# A nanobody at the surface of GreA

The target, from transcription elongation factor GreA of the Terrabacteria group: MDSDEVSIGKTVTFVELPDGDEEEYTIVGSAEADPFSGKISNDSPIAQALIGKVKGDEVTITTPGGDMLVKIVRVEQA

The starting nanobody, numbered sequentially along its chain: QVQLVESGGGLVQVGGSLRLSCVVSGSTFRGALMGWYRQAPGKRREMVADISDLVGTEYAGSVKGRFTISRDNAKKTSYLQMNNVKPEDTGVYYCRLGRRTSYWGQGTQVTVSS

The site on GreA combined hydrophobic residues (Phe14, Tyr25, Pro35, Phe36, Ile46 and Met68), an acidic stretch from Glu16 to Glu24, and a loop around Thr63. The nanobody faced it with CDR1, CDR2 and CDR3. All structures and outcomes here came from a prediction model, and none was measured in a lab.

A script chose the swaps, applying each set to the current lead, initially the starting design.

## CDR2 and its neighboring loops

The first trial, Thr28Ser/Leu54Ser, was expected to hurt. The binder's Thr28 had hydrogen-bonded to target Asp19, while its Leu54 lay against GreA's Phe14, Tyr25, Ile46 and Met68. With both serines in place, the model could not position the nanobody reliably. A small polar side chain probably covered that greasy patch poorly, though either swap could have been responsible.

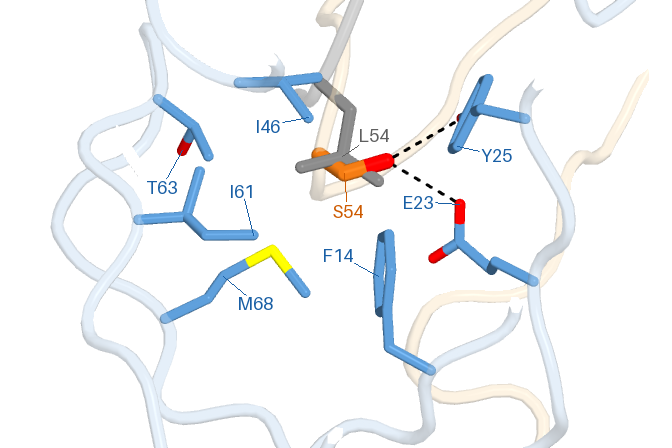
Leu54Ser near target Phe14, Tyr25, Ile46 and Met68, with the old side chain gray, the new one orange and target residues blue. The close-ups each come from a single predicted structure, whose polar contacts are dashed; only those that persist from model to model count as bonds in the text.

Arg30Tyr/Asp53Phe/Leu54Ile/Arg100Gln was also expected to hurt, and its pose was uncertain. In the current lead, Arg30 touched target Glu16 and hydrogen-bonded to the backbone of target Asp67, while Arg100 formed a salt bridge with target Glu24. Removing two positive charges opposite an acidic surface may have mattered, as may reshaping CDR2.

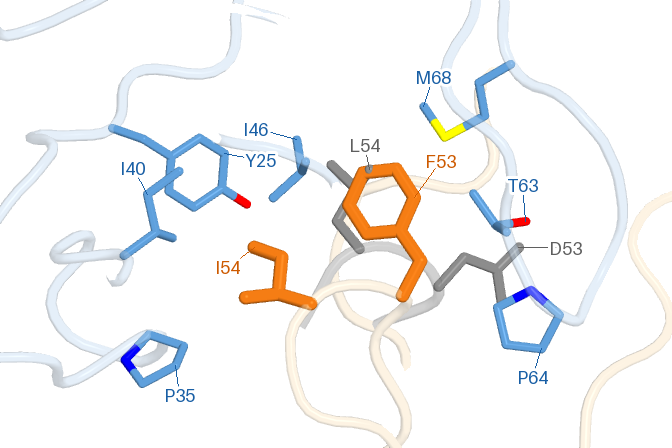
Leu54Ile and Asp53Phe beside target Tyr25, Ile46, Thr63 and Met68.

The prediction for Leu54Ala/Arg99Glu was that it would hurt, and no dependable complex emerged. The binder's Arg99 had hydrogen-bonded to the backbone of GreA's Glu24 and rested against its Tyr25 and Gly38. Glutamate plausibly brought repulsion from the acidic strand, while alanine offered much less hydrophobic surface than leucine.

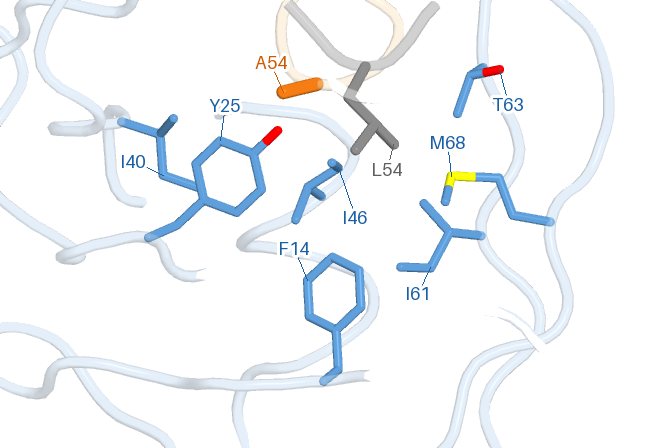
Leu54Ala among target Phe14, Tyr25, Ile46 and Met68.

Thr28Leu/Arg30Ser/Asp53Phe/Arg100Ser kept the binder's Leu54 but was expected to hurt as well. Again the placement was unresolved. The swaps removed side chains that had bonded to target Asp19, Asp67 and Glu24, and put a bulky ring where Asp53 had only grazed the target's Thr63 loop. Leucine at binder position 54 was evidently not enough alone.

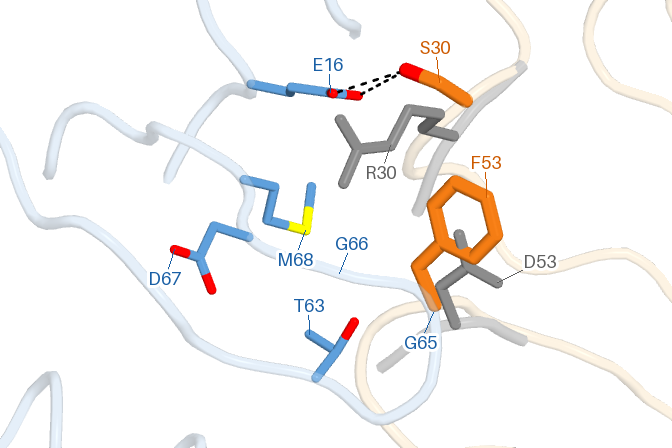
Arg30Ser and Asp53Phe near target Glu16, Thr63, Asp67 and Met68.

## Around GreA's Phe36 and Met68

Leu33Val/Arg100Tyr was expected to make little difference, so the current lead stayed. Valine preserved the contact with target Phe36. Tyrosine still leaned on target Glu24, giving up the salt bridge but also removing a positive charge near target Arg74, and the binder's Thr28 gained contact with target Glu16. The salt bridge therefore looked dispensable.

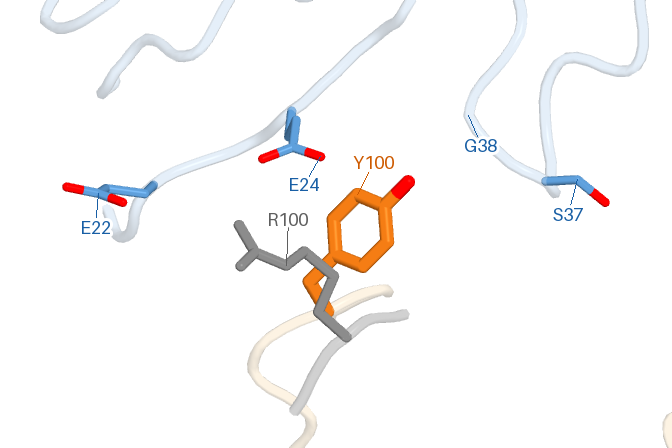
Arg100Tyr alongside target Glu22, Glu24, Ser37 and Gly38.

Asp53Tyr/Thr57Val came out neutral too, and was not kept. Tyrosine settled against target Gly65, which aspartate had only brushed, while valine remained as marginal to target Phe36 as threonine had been. A little extra contact at the rim apparently counted for little.

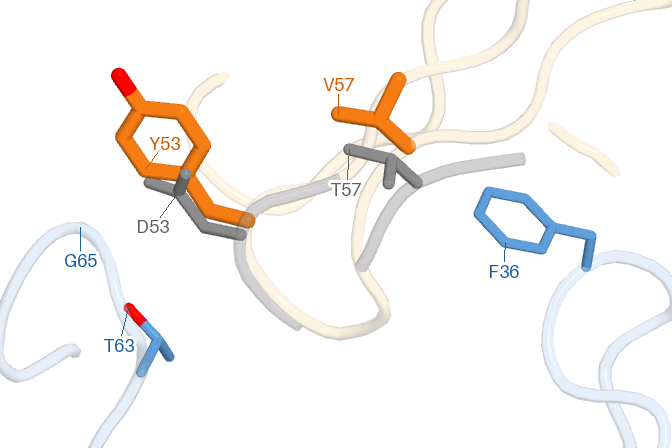
Asp53Tyr and Thr57Val with target Phe36, Thr63 and Gly65.

With Gly31Arg/Leu54His, the expectation was neither help nor harm, and the current lead remained. The new arginine formed a salt bridge with GreA's Glu16 and touched its Met68. Histidine lost leucine's contacts with target Phe14 and Tyr25 but kept Ile46 and Met68, adding a hydrogen bond to Glu23 and a backbone-to-backbone bond with Ile46. The binder's Asp50 and Glu58 reached target Pro35, while its Arg100 lost the salt bridge. Gains and losses seemed to balance.

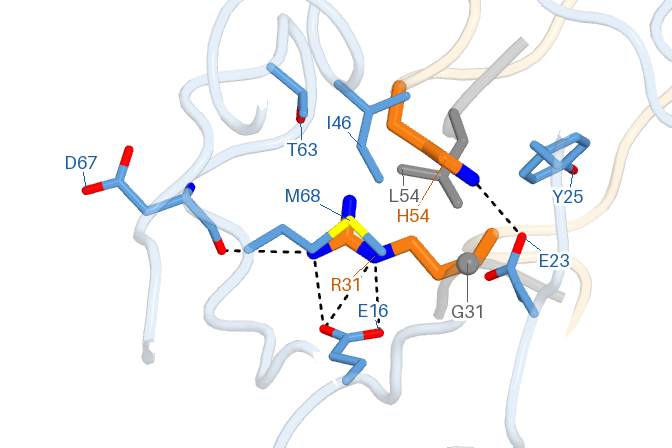
Leu54His and Gly31Arg near target Glu16, Glu23, Ile46 and Met68.

Leu54Ile/Val55Ser was expected to hurt. The binder's Val55 had covered target Tyr25 and Pro35, and the variant could not be placed with confidence. Serine stripped away hydrophobic surface, and isoleucine, which branches closer to the backbone than leucine, may have fitted differently. The two effects could not be separated.

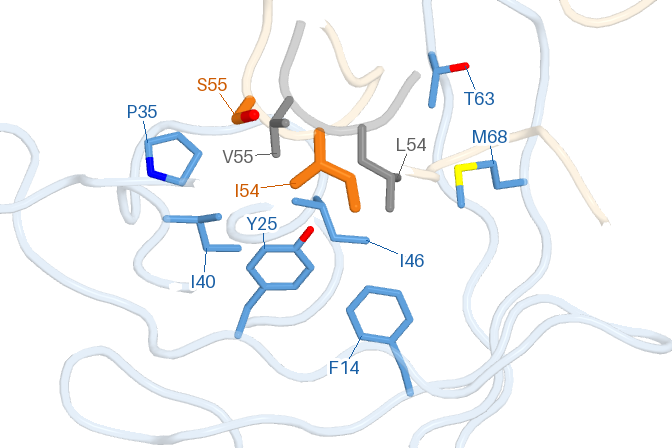
Leu54Ile and Val55Ser facing target Phe14, Tyr25, Pro35 and Ile46.

For Ala32Pro/Leu54Glu, the forecast was again that it would hurt, with no trustworthy pose to inspect. Putting a carboxylate in the hydrophobic patch was probably costly. Proline may also have distorted CDR1, where alanine had made only glancing contact with target Glu23.

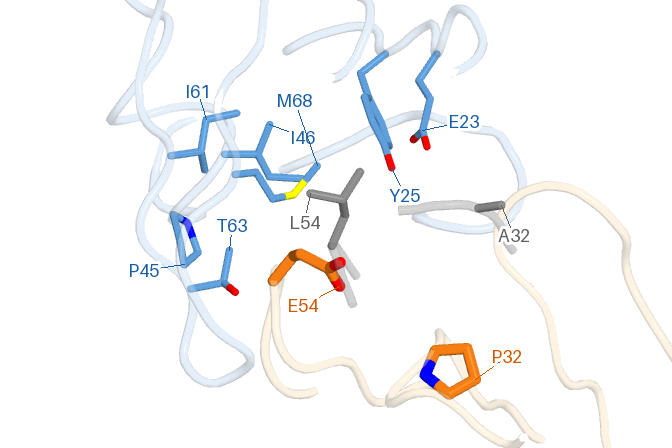
Leu54Glu and Ala32Pro near target Glu23, Tyr25, Ile46 and Met68.

## CDR3 and the acidic strand

Met34Val/Arg100Leu was expected to help and became the current lead. Leucine lay against target Glu24 without arginine's salt bridge or its proximity to target Arg74. Neither methionine nor valine at binder position 34 touched GreA consistently. Since tyrosine had made much the same trade at position 100 in a neutral trial, the contacts did not fully explain the gain.

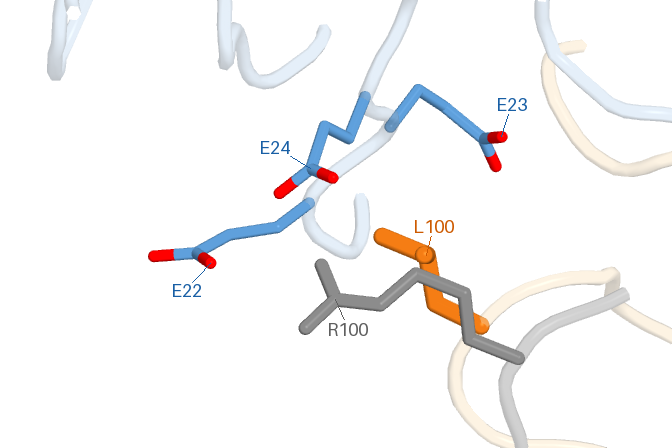
Arg100Leu beside target Glu22, Glu23 and Glu24.

Thr28Asn/Arg99Gly was expected to hurt badly. In the current lead, Thr28 sat against target Asp19 and Gly20, and Arg99 bonded to the target's Glu24 backbone while touching its Ser37 and Gly38. The variant had no reliable placement. Glycine removed a whole side chain and may have loosened CDR3, although asparagine could have contributed.

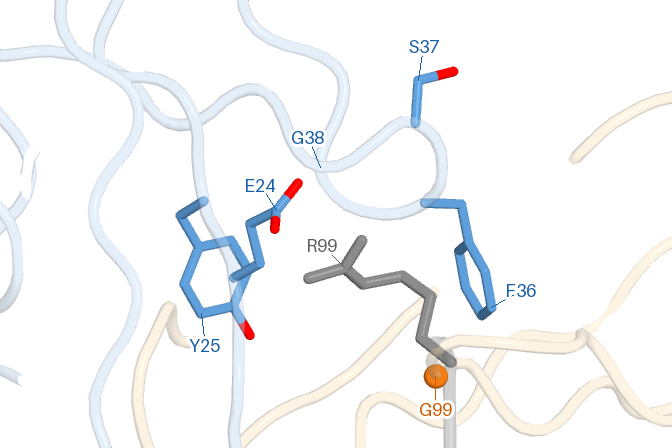
Arg99Gly near target Glu24, Tyr25, Ser37 and Gly38.

Asp50Leu/Val55Leu was predicted to hurt. Both leucines kept their predecessors' partners on GreA: Phe36 for position 50, and Tyr25, Pro35 and Phe36 for position 55. Farther away, the binder's Arg30 gained a salt bridge with target Asp19 but lost its bond to the Asp67 backbone, and its Thr28 left target Gly20. The added bulk may have shifted the nanobody without reaching any new partner.

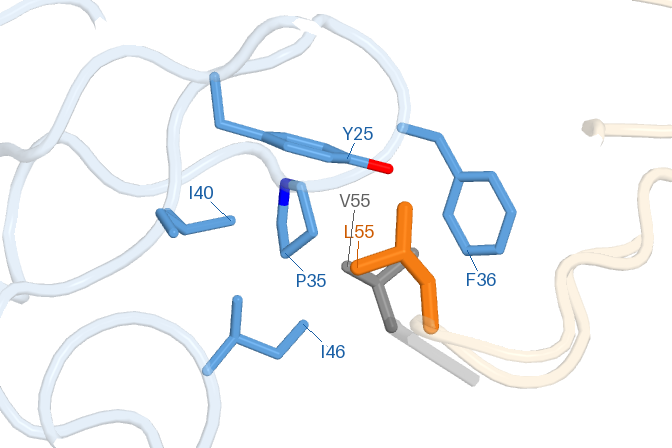
Val55Leu against target Tyr25, Pro35 and Phe36.

A large setback was expected from Arg30His/Gly31Leu/Ser52Thr/Arg99Lys, whose binding mode remained unclear. In the current lead, Arg30 formed a salt bridge with GreA's Glu16, bonded to its Asp67 backbone and touched its Met68. Histidine, shorter and mostly neutral, was unlikely to do all that. The other swaps enlarged two lightly engaged binder residues and altered the CDR3 hydrogen-bond donor, so blame could not be assigned.

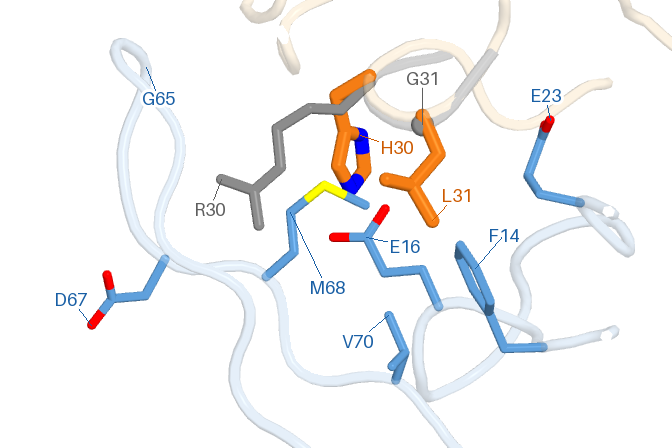
Arg30His and Gly31Leu, laid onto the earlier design's pose, near target Glu16, Glu23, Asp67 and Met68.

## CDR1 and the loops at Asp19 and Thr63

Thr28His/Ala32Lys/Arg99Val/Thr101Asn was expected to help and took over as the current lead. Histidine kept threonine's partners and added a hydrogen bond to the target's Asp19 backbone. Lysine reached target Asp21 for a salt bridge. Valine replaced arginine's contacts with a backbone hydrogen bond to target Glu23 and close contact with target Glu23, Tyr25 and Phe36. Asparagine merely skimmed that Glu23.

The wider interface shifted too. The binder's Leu33 gained target Pro35 and its framework Tyr37 gained target Phe36, which binder Val55 and Glu58 no longer touched. Binder Leu54 left target Tyr25 and formed a backbone bond with target Ile46. A compact hydrophobic side chain at position 99 plausibly suited the nearby rings, but the credit belonged to the whole set.

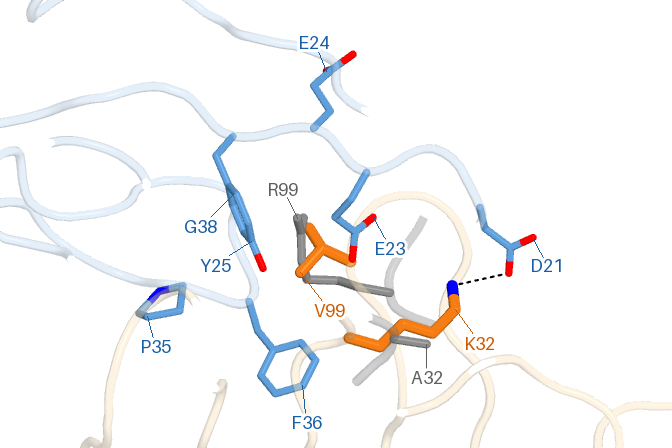
Arg99Val and Ala32Lys with target Asp21, Glu23, Tyr25 and Phe36.

Lys32Arg/Asp53Tyr was expected to hurt considerably. Arginine retained the salt bridge to target Asp21 but not lysine's snug fit against it, and the binder's Leu100 lost contact with target Glu23. Tyrosine extended aspartate's contact with target Thr63 to Pro64 and Gly65. These modest changes did not account for so large a drop, especially as the same tyrosine had been tolerated earlier.

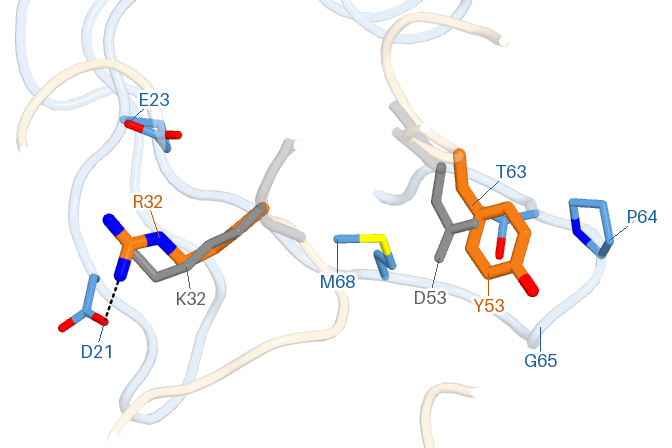
Asp53Tyr and Lys32Arg near target Asp21, Thr63, Pro64 and Gly65.

His28Thr/Leu33Arg/Gly98Lys/Val99Arg was also expected to do substantial harm, and the model settled on no convincing arrangement. Two swaps restored starting residues, giving up the side chains of binder His28 and Val99. The others put long, charged groups near GreA's Phe36, replacing a well-seated leucine and a glycine that hardly reached it. Crowding that hydrophobic surface with charge was a likely problem.

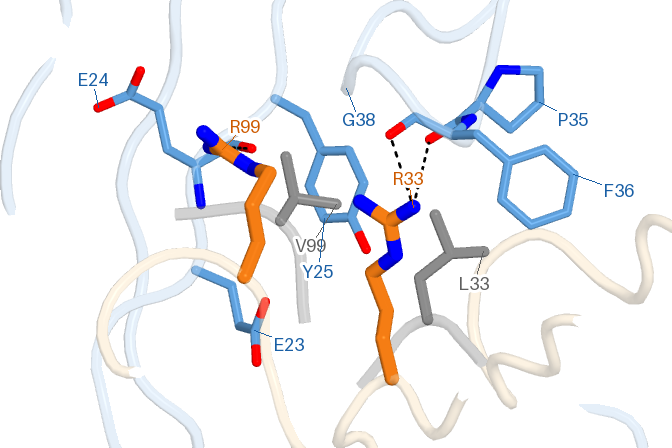
Val99Arg and Leu33Arg around target Glu23, Tyr25, Pro35 and Phe36.

Gly31Asp/Asp53Gln was expected to help and was carried forward. Where aspartate had simply touched GreA's Thr63, glutamine hydrogen-bonded to it and to the Gly65 backbone, and also reached Met68. The binder's new Asp31 pressed against target Glu16 despite their like charges. Binder His28 gained a hydrogen bond to target Asp19, while binder Lys32 exchanged its Asp21 contact and salt bridge for a bond to the target's Glu22 backbone. Glutamine's longer, neutral amide offered the more obvious explanation, though it was never tried alone.

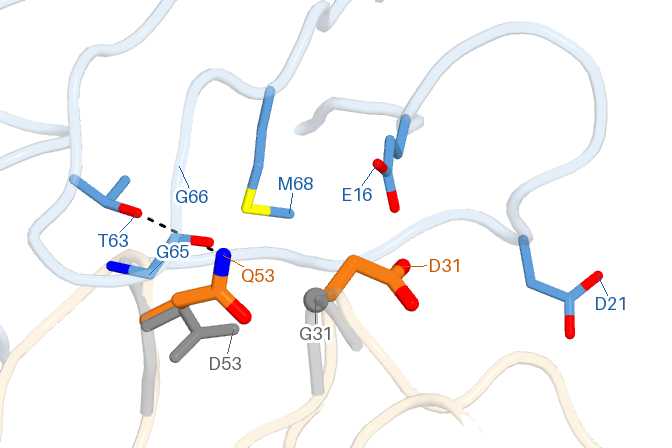
Asp53Gln and Gly31Asp near target Glu16, Thr63, Gly65 and Met68.

## The whole interface

That design was the best overall, predicted to be far better than the start, with a confidently modelled interface. It carried Thr28His/Gly31Asp/Ala32Lys/Met34Val/Asp53Gln/Arg99Val/Arg100Leu/Thr101Asn.

Its sequence: QVQLVESGGGLVQVGGSLRLSCVVSGSHFRDKLVGWYRQAPGKRREMVADISQLVGTEYAGSVKGRFTISRDNAKKTSYLQMNNVKPEDTGVYYCRLGVLNSYWGQGTQVTVSS

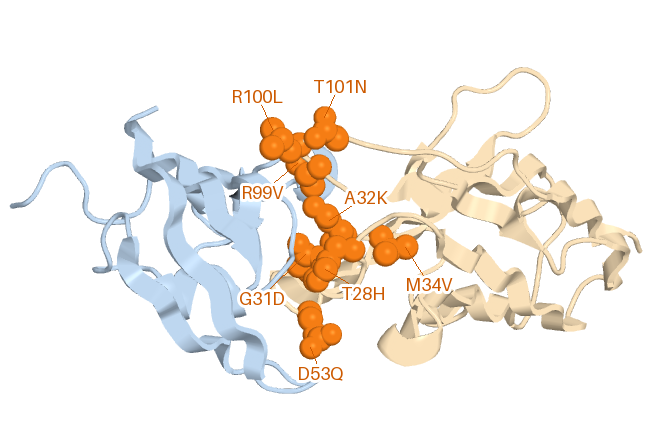
The final complex, with the target pale blue, the binder pale orange and side chains that differ from the start as orange spheres.

The predictions favored a hydrophobic center, with binder Leu54 against target Phe14, Ile46, Ile61 and Met68, and binder Val55 against target Tyr25, Pro35 and Ile40. The binder's Leu33, Tyr37, Asp50, Arg96 and Val99 surrounded target Phe36. In CDR3, they favored nonpolar Val99 and Leu100, with backbone hydrogen bonds to target Glu23.

At the rim, they favored side chains with the reach to make polar bonds: binder His28 to target Asp19, Arg30 to target Glu16, Lys32 to the target's Glu22 backbone, and Gln53 to the target's Thr63 loop. Positive charge was no general recipe, since both arginines at binder positions 99 and 100 were replaced and an aspartate was accepted at 31.

The modelled results argued against small or acidic residues at binder position 54, where only histidine appeared in a tolerated variant. They also discouraged replacing Arg30, changing Val55 to serine or leucine, putting glycine or glutamate at 99, and adding long charged side chains at 33 and 98. Every trial combined swaps, so each of these preferences remained an inference.